# A nanobody on the strands and helix of an Hsp90 activator homologue

The surface this nanobody covers is largely hydrophobic: strands lined with isoleucine, leucine and tryptophan, a helix carrying neighboring tryptophans, and a proline-containing turn. A lysine lies among the nonpolar strand residues. The target is an Activator of Hsp90 ATPase homologue 1/2-like C-terminal domain-containing protein from Bacillaceae. All structures and binding effects described here are computed predictions, not laboratory measurements.

Target sequence: MMEKQGSLPEIRKTIIVDAPIEKVWEAVSTSDGIAGWWMPSTFEPILGKEFILHAGPYGDSPCKVTELIPYDRVGFDWGKDWHMSFELQQLAGDRTEFALVIPAGIMRE

Starting nanobody: QVQLQESGGGLVQAGGSLRLSCAVSGIIFGFAFMYWYRQAPGKQRELVAIIAPGGLTGYADSAKGRFTISRDNTKNTVYLQMDNLKPEDTAVYYCNALAGFRDYWGQGTQVTVSS

Predicted structure:
Amino acid sequence: MMEKQGSLPEIRKTIIVDAPIEKVWEAVSTSDGIAGWWMPSTFEPILGKEFILHAGPYGDSPCKVTELIPYDRVGFDWGKDWHMSFELQQLAGDRTEFALVIPAGIMRE
Amino acid sequence: QVQLQESGGGLVQAGGSLRLSCAVSGIIFGFAFMYWYRQAPGKQRELVAIIAPGGLTGYADSAKGRFTISRDNTKNTVYLQMDNLKPEDTAVYYCNALAGFRDYWGQGTQVTVSS
């Protein structure tokens, strides 16, 4: 568009998972699921719920669920300035597209 | 400062094997998602493999069954074992880390597979 100076670009990391969307959704929307591939947390799949992400040597990070659309996406604020979401897309067969997304311009203010 | 340093590339005959390494400093390695990407001349950079902080792995279809990603959190190093190499695997291979909401890239290591 007209102005891009000083903004951070979107970070989007996409993979195709050989599992049905229901299984991938469980992995990204429950505390046990997230702990299995990422890190331990007190995550609960409740819009607006505050939770703690146990980030190891960085200590505990306060988070808040800000997006929750079953089988589509879950997103959260991480601390004051950061946001992350997990986006899912059903593919043919028993496959799911998974994207980890950090939106563009997260540090504009 | 964050550094990602790839090594292990080179020239190999088709059917051969290589093991790439990426040594990482300046981030808390156990917190990072680690990736291998590759880029052949005139082509877009493509994902080859991912290993999550907890150790779960994923592969592009072109790599499945031939490549293995692994990590050693005591050495802050990620590896790509490449077996049964084909000329189509010729590319610059890049180590990539996602940590602290920042995307970090190495300089790349050339892999050339001759027939």
């Amino acid at each position: 568009m007209m102005e891009k100076q000083g903004s951070l670009p979107e970070i989007r990391k996409t993979i195709i998972v050989d599992a049905p969307i229901e299984k991938v959704w469980e992995a990204v929307s429950t505390s046990d699921g997230i702990a299995g591939w990422w890190m331990p947390s007190t995550f609960e799949p409740i819009l607006g719920k505050e939770f703690i992400l146990h980030a190891g040597p960085y200590g505990d990070s306060p988070c808040k669920v800000t997006e929750l659309i079953p089988y589509d996406r879950v997103g959260f604020d991480w601390g004051k300035d950061w946001h992350m979401s997990f986006e899912l897309q059903q593919l043919a067969g028993d496959r799911t597209e998974f994207a980890l997304v950090i939106p563009a311009g997260i540090m504009r203010e | 400062q964050v550094q990602l340093q790839e090594s292990g590339g080179g020239l190999v005959q088709a059917g051969g094997s290589l093991r790439l390494s990426c040594a990482v400093s300046g981030i808390i390695f156990g917190f990072a998602f680690m990736y291998w990407y590759r880029q052949a001349p005139g082509k877009q950079r493509e994902l080859v493999a991912i290993i999550a902080p907890g150790g779960l792995t994923g592969y592009a279809d072109s790599a499945k069954g031939r490549f293995t990603i692994s990590r050693d959190n005591t050495k802050n190093t990620v590896y790509l074992q490449m077996d049964n190499l084909k000329p189509e695997d010729t590319a610059v291979y890049y180590c990539n880390a996602l940590a602290g909401f920042r995307d970090y890239w190495g300089q790349g290591t050339q892999v050339t597979v001759s027939s």

Numbering runs sequentially along each chain, without an antibody scheme. Of the nanobody's binding loops, CDR1 reaches the target's Pro57 turn, Trp37, Trp38 and Lys13. CDR2 covers the same tryptophans and target Ile15, while CDR3 lies across the strands around target Ile11, Lys13 and Trp82. Each variant is built from and compared with the current lead, the best design so far, which is initially the starting nanobody.

## The turn, the helix and the strands

Do Ile28Asp and Gly30Ser weaken or strengthen binding to the target? Neither; predicted binding is steady, and the current lead stays. In CDR1, Ile28 rests against target Pro57 and Tyr58, whereas aspartate keeps only the proline contact. Binder position 30 makes no lasting contact as glycine or serine. This part of the interface appears to tolerate a charge in place of a hydrophobic side chain.

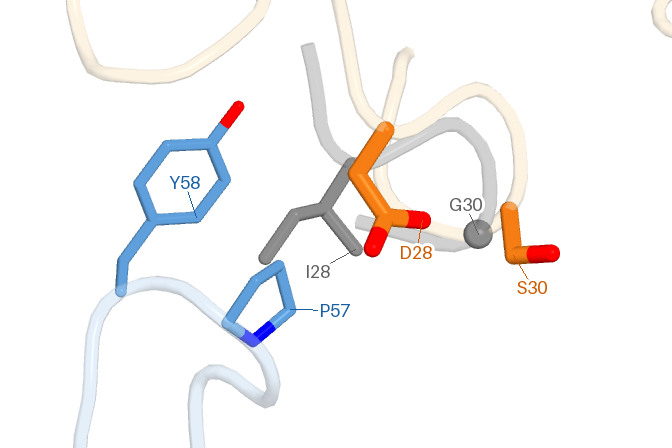
Ile28Asp and Gly30Ser near target Pro57 and Tyr58, with old side chains in gray, new ones in orange and target residues in blue. Throughout, dashed lines are the polar contacts of just the one model drawn; a bond that most other predictions lack is treated as absent in the text.

Does the Ile28Asp, Phe33Leu and Leu98Phe variant lose affinity for the target? Yes, predicted affinity falls sharply, and the nanobody cannot be placed reliably. In the current lead, CDR1's Phe33 meets target Trp37, Trp38 and Leu100, and CDR3's Leu98 sits among target Ile11, Leu100 and Ile102. Since Asp28 is tolerated in the previous variant, suspicion falls on the ring lost at 33 or the bulk added at 98.

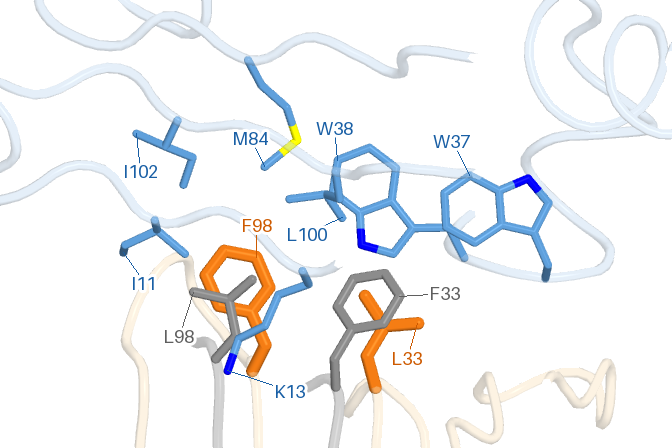
Leu98Phe and Phe33Leu among target Ile11, Trp37, Trp38, Leu100 and Ile102.

Do Ile28Leu and Gly54Ser strengthen binding? No, modelled binding stays about the same, and neither is kept. Leu28 preserves the packing against target Pro57 and Tyr58. In CDR2, Gly54 shares a backbone hydrogen bond with target Trp37; serine lies against that residue and bonds to the target backbone at Gly36 and Trp37. The added contacts bring no evident benefit.

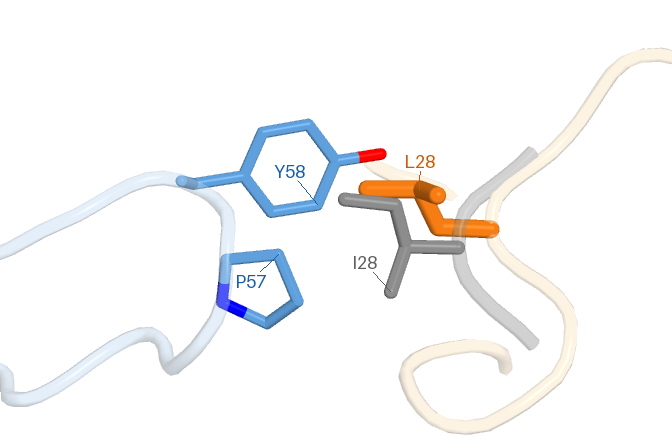
Ile28Leu beside target Pro57 and Tyr58.

Do Gly54Ile and Asp103Asn weaken or strengthen binding? They greatly weaken it in the prediction, leaving no dependable arrangement of the complex. CDR3's Asp103 normally touches target Ile11 and forms a salt bridge with target Lys13, which neutral asparagine cannot do. Branched isoleucine might also strain CDR2 where glycine bonds to target Trp37, so either mutation could be responsible.

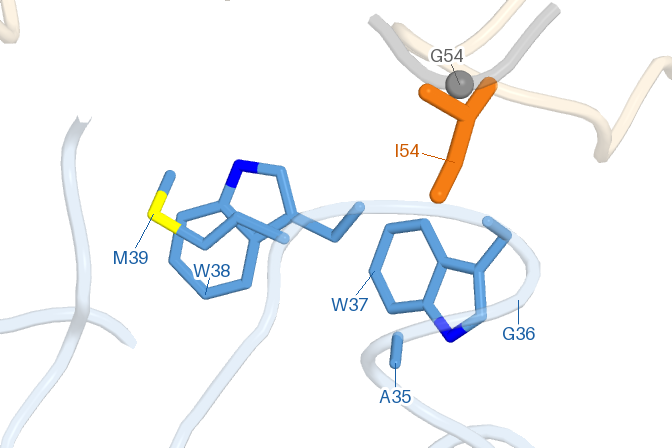
Gly54Ile beside the target stretch from Ala35 to Met39.

Does the Leu98Asn and Arg102Tyr variant lose affinity? Yes, much of the predicted affinity goes, and the binding position becomes uncertain. Binder Arg102 only grazes target Leu8, Ile11, Trp82 and Met107, so it has little contact to lose. The likelier cause is asparagine at 98, which offers a polar amide to a patch of hydrocarbon side chains.

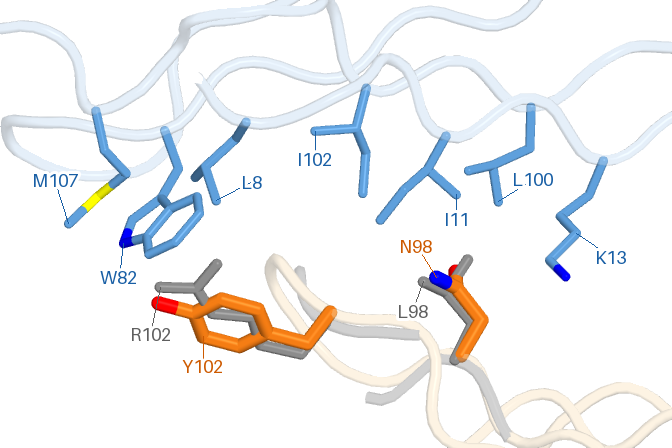
Arg102Tyr and Leu98Asn, overlaid on the earlier design's pose, near target Ile11, Trp82, Leu100 and Met107.

Do Gly58Ile and Arg102Phe strengthen binding? Yes, predicted binding is stronger, and this variant becomes the current lead. In CDR2, Ile58 reaches target Ile15, where glycine has no stable contact. In CDR3, Phe102 replaces arginine's glancing touch with packing against target Trp82 and Met107. The new nonpolar contacts plausibly outweigh the loss of binder Gly54's hydrogen bond to target Trp37, though their shares cannot be separated.

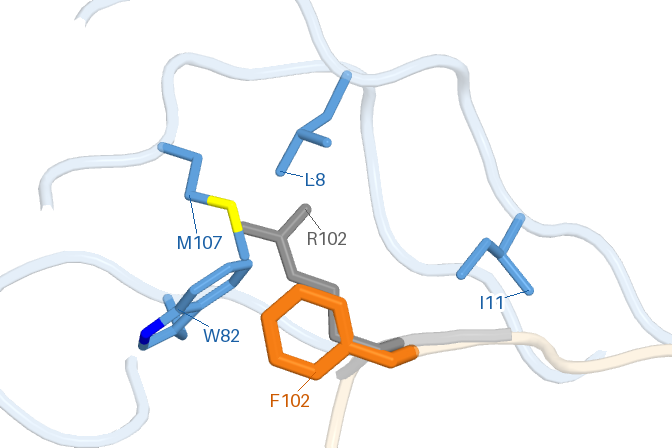
Arg102Phe with target Leu8, Ile11, Trp82 and Met107.

## CDR3 and CDR1 on the hydrophobic face

Do Gly100Glu and Phe102Tyr weaken or strengthen binding? Neither; computed binding holds level, and the current lead is unchanged. Binder Gly100 skims target Ile102, and glutamate likewise only brushes target Tyr58, Met84 and Ile102. Binder Tyr102 keeps target Trp82 and trades Met107 for Leu8, while binder Phe101 leaves target Met84. Either aromatic ring seems acceptable at binder position 102.

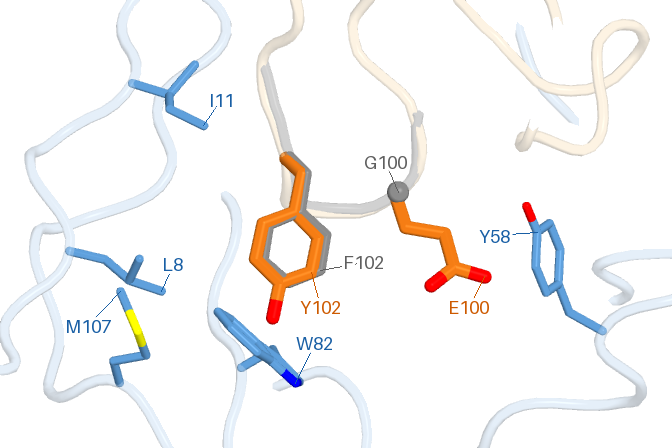
Phe102Tyr and Gly100Glu near target Leu8, Tyr58, Trp82 and Met107.

Does the Phe33Val, Asn96Glu and Phe101Leu variant lose affinity? Yes, the predicted loss is large, with no trustworthy model of the complex. In the current lead, Phe33 meets target Trp37 and Trp38, Asn96 hydrogen-bonds to target Lys13, and Phe101 nestles among target Trp78, Trp82, Met84 and Ile102. Replacing both rings with smaller groups may leave gaps. Glutamate could in principle pair with the lysine, but does not rescue this combination.

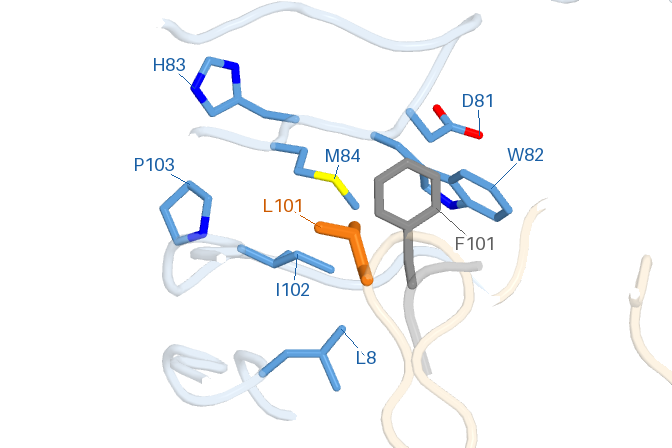
Phe101Leu beside target Trp82, His83, Met84 and Ile102.

Do Ile28Thr, Phe31Tyr and Leu98Phe strengthen binding? No, predicted binding gets much weaker. Thr28 keeps target Tyr58, adding a backbone hydrogen bond to it and contact with target Pro57. Tyr31 keeps target Ala55 and exchanges Tyr58 for Gly56 and Pro57. Phe98 extends beyond target Ile11 and Leu100 to Met84 and Ile102, but binder Phe102 loses target Trp82. The larger ring may gain its contacts by displacing the rest of CDR3.

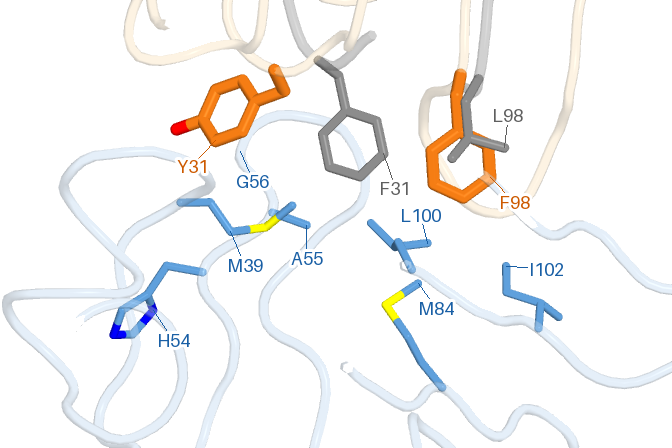
Phe31Tyr and Leu98Phe with target Ala55, Gly56, Met84, Leu100 and Ile102.

Do Phe33Trp and Asn96Lys weaken or strengthen binding? They are predicted to weaken it severely, and the new contacts cannot be read with confidence. Lysine replaces a hydrogen-bond partner of target Lys13 with a like charge, which probably repels it. Tryptophan may also be too large for Phe33's place against target Trp37 and Trp38.

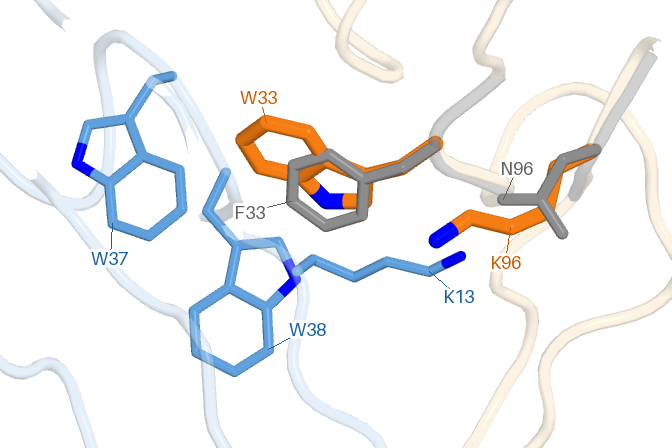
Phe33Trp and Asn96Lys, superimposed on the earlier design's pose, with target Lys13, Trp37 and Trp38.

Does the Ile28Tyr and Leu98Val variant lose affinity? Yes, computed affinity drops steeply, and no convincing binding position emerges. Valine is shorter than leucine and may fail to reach target Ile11 and Leu100. Binder position 28, here against target Tyr58, accepts other changes, but a bulky tyrosine could still contribute to the loss.

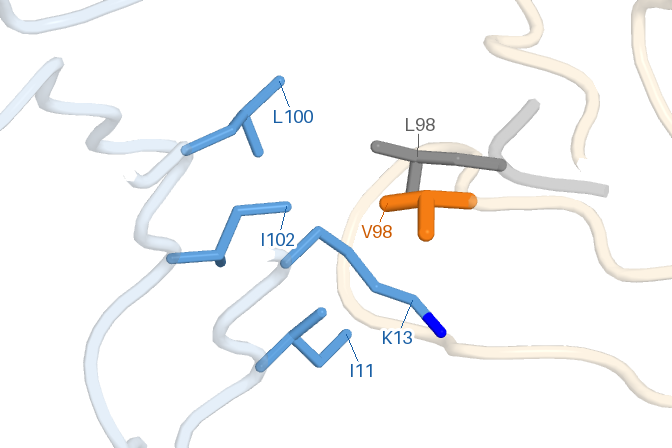
Leu98Val among target Ile11, Lys13, Leu100 and Ile102.

Do Phe33Met and Tyr35Phe strengthen binding? Yes, they strengthen modelled binding, and both CDR1 mutations enter the current lead. Met33 retains target Trp37 but gives up Trp38, while Phe35 lies against target Lys13 just as tyrosine does. These contacts do not explain the gain, although flexible methionine may fit more easily beside the tryptophan.

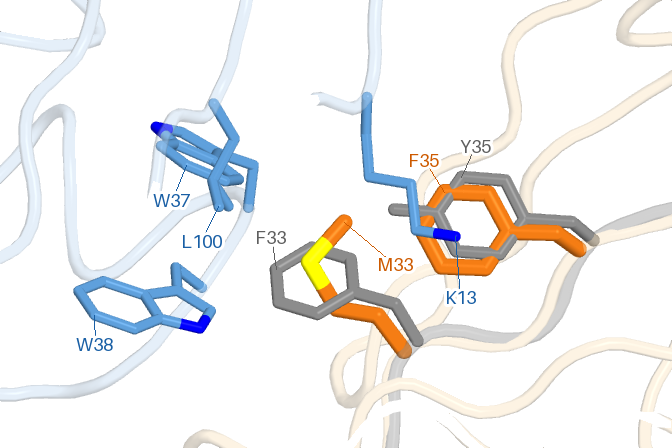
Phe33Met and Tyr35Phe with target Lys13, Trp37, Trp38 and Leu100.

## Around target Ile15 and Trp37

Do Ile50Leu and Leu98Ala weaken or strengthen binding? They weaken predicted binding substantially. CDR2 position 50 touches target Ile15 with either side chain, but Ala98 loses leucine's hold on target Ile11, Leu100 and Ile102. Binder Phe101 and Phe102 also lose target Met84 and Trp82, respectively, suggesting that Leu98 helps seat CDR3. New contacts from binder Ala52 and Gly54 to target Trp37 do not compensate.

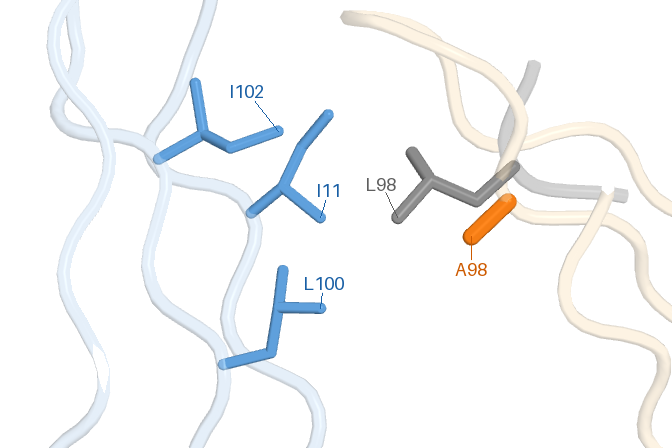
Leu98Ala facing target Ile11, Leu100 and Ile102.

Does the Ile50Tyr and Leu56Pro variant lose affinity? Yes, predicted affinity is lower. Tyr50 keeps target Ile15 and hydrogen-bonds to the backbone of target Trp37, and binder Ile28, Met33 and Ala52 gain contacts too. However, Pro56 gives up leucine's packing against target Trp37 and only grazes target Gly36. That loss, or proline's constraint on CDR2, may outweigh the additions.

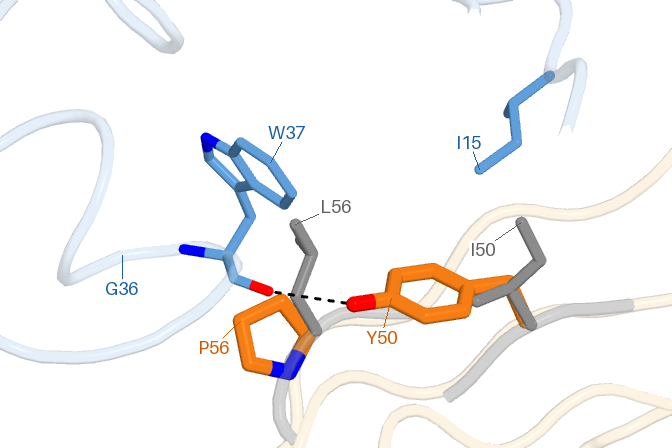
Ile50Tyr and Leu56Pro near target Ile15, Gly36 and Trp37.

Do Ile28Leu, Ile50Val and Gly54Lys strengthen binding? Yes, binding is expected to be stronger, and all three pass into the current lead. Leu28 keeps target Pro57 and adds packing and a backbone hydrogen bond with target Tyr58, while Val50 still meets target Ile15. Where glycine has no steady partner, Lys54 lies along target Gly36 and Trp37 and restores the backbone bond to the latter, which binder Ala52 now touches too. A closer fit to the helix may help, but no mutation is isolated.

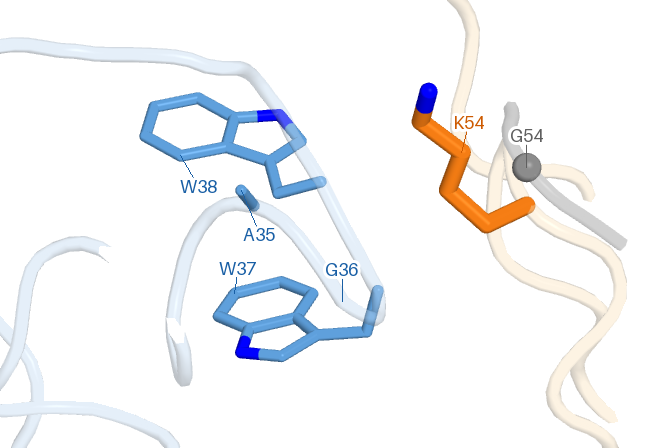
Gly54Lys against target Ala35, Gly36, Trp37 and Trp38.

## Around target Lys13 and the helix edge

Do Asn96Tyr and Asp103Gly weaken or strengthen binding? They weaken it greatly in the model, which no longer settles on a reliable complex. The mutations remove the asparagine that hydrogen-bonds to target Lys13 and the aspartate that balances its charge. Covering a lysine without suitable polar partners is generally costly, and is a likely explanation here.

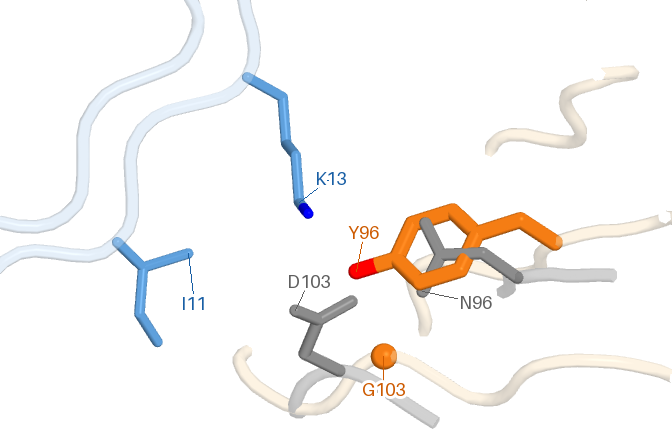
Asn96Tyr and Asp103Gly beside target Ile11 and Lys13.

Does the Leu28Thr and Phe35Tyr variant lose affinity? No, predicted affinity is preserved, though the current lead is not replaced. Thr28 still touches target Tyr58 but loses the backbone bond and the contact with target Pro57. Tyr35 rests on target Lys13 as phenylalanine does, suggesting that the hydroxyl matters little.

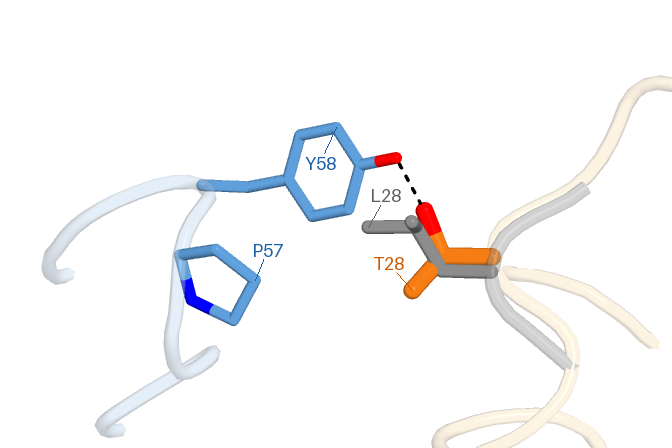
Leu28Thr next to target Pro57 and Tyr58.

Do Phe35Leu, Leu56Arg and Leu98Phe strengthen binding? No, computed binding is far weaker. Leu35 loses target Lys13, Arg56 only brushes target Trp37, and binder Lys54 loses its packing and hydrogen bond at the helix. Phe98 keeps target Ile11 and Leu100 and adds Lys13 and Ile102, so once again extra contacts at this position accompany a poorer design. Any of the mutations could contribute.

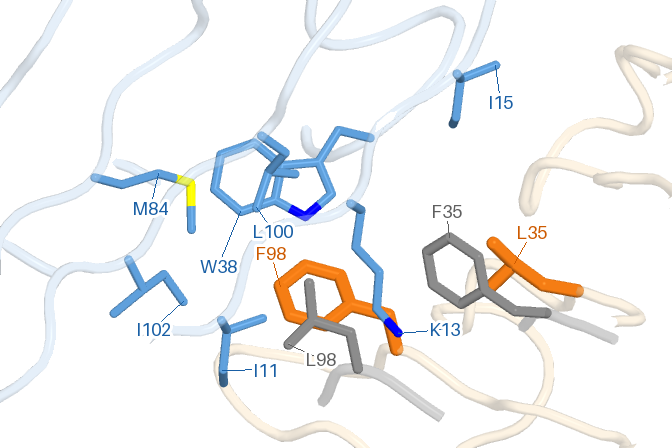
Leu98Phe and Phe35Leu among target Ile11, Lys13, Ile15, Leu100 and Ile102.

Do Phe35Ile and Leu56Gln weaken or strengthen binding? They weaken predicted binding by a wide margin. Ile35 still touches target Lys13, and Gln56 keeps target Trp37 while bonding to the backbone of target Gly36. Binder framework residue Leu47, however, loses target Ile15. These modest shifts hardly explain so large a drop; a flat ring at 35 and a nonpolar group at 56 may simply fit better.

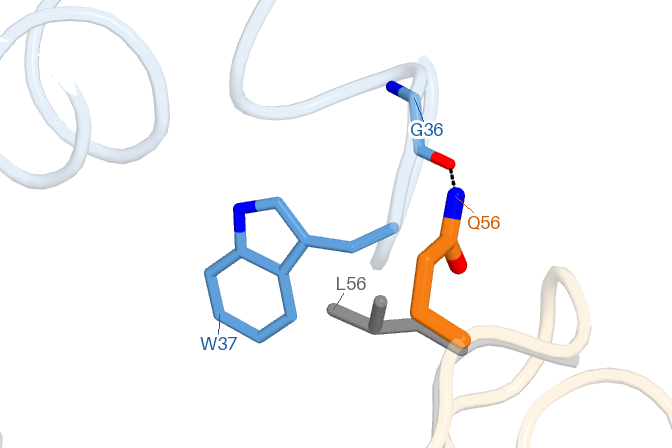
Leu56Gln beside target Gly36 and Trp37.

## The whole interface

The best design overall carries Gly58Ile and Arg102Phe, then Phe33Met and Tyr35Phe, then Ile28Leu, Ile50Val and Gly54Lys. It is predicted to bind far better than the starting nanobody, with a confidently modelled interface.

Final nanobody: QVQLQESGGGLVQAGGSLRLSCAVSGILFGFAMMFWYRQAPGKQRELVAVIAPKGLTIYADSAKGRFTISRDNTKNTVYLQMDNLKPEDTAVYYCNALAGFFDYWGQGTQVTVSS

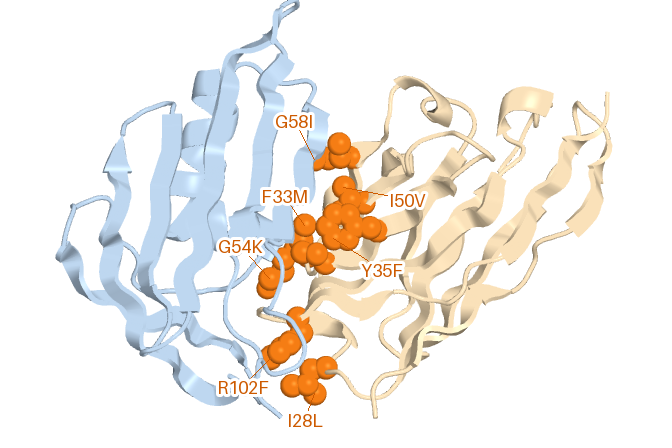
The final complex, with the target in pale blue, the binder in pale orange and side chains that differ from the start as orange spheres.

Because mutations always come in groups, preferences at single positions are inferences. On the strands, the predictions most consistently favor leucine at binder position 98, against target Ile11 and Leu100: every variant with a smaller, polar or aromatic replacement fares far worse. They also favor aromatic rings at binder positions 101 and 102 beside target Trp82, and aliphatic side chains at 50 and 58 over target Ile15. Binder Asp61 and Lys64 form salt bridges with target Arg95 and Asp18, but their importance is untested.

Around target Lys13, the favored binder residues are Asn96 for a hydrogen bond, Asp103 for an opposite charge, and phenylalanine or tyrosine at 35 for cover. At target Trp37, the best combination has binder Met33, Leu56 and a Lys54 whose backbone bonds to the helix. Binder position 28 is permissive, accepting aliphatic or small polar residues.

The predictions argue against resizing binder Leu98, removing the partners of target Lys13 or facing it with another positive charge, and pairing an aliphatic residue at binder position 35 with a polar one at 56. They favor adding nonpolar packing while keeping those central contacts intact.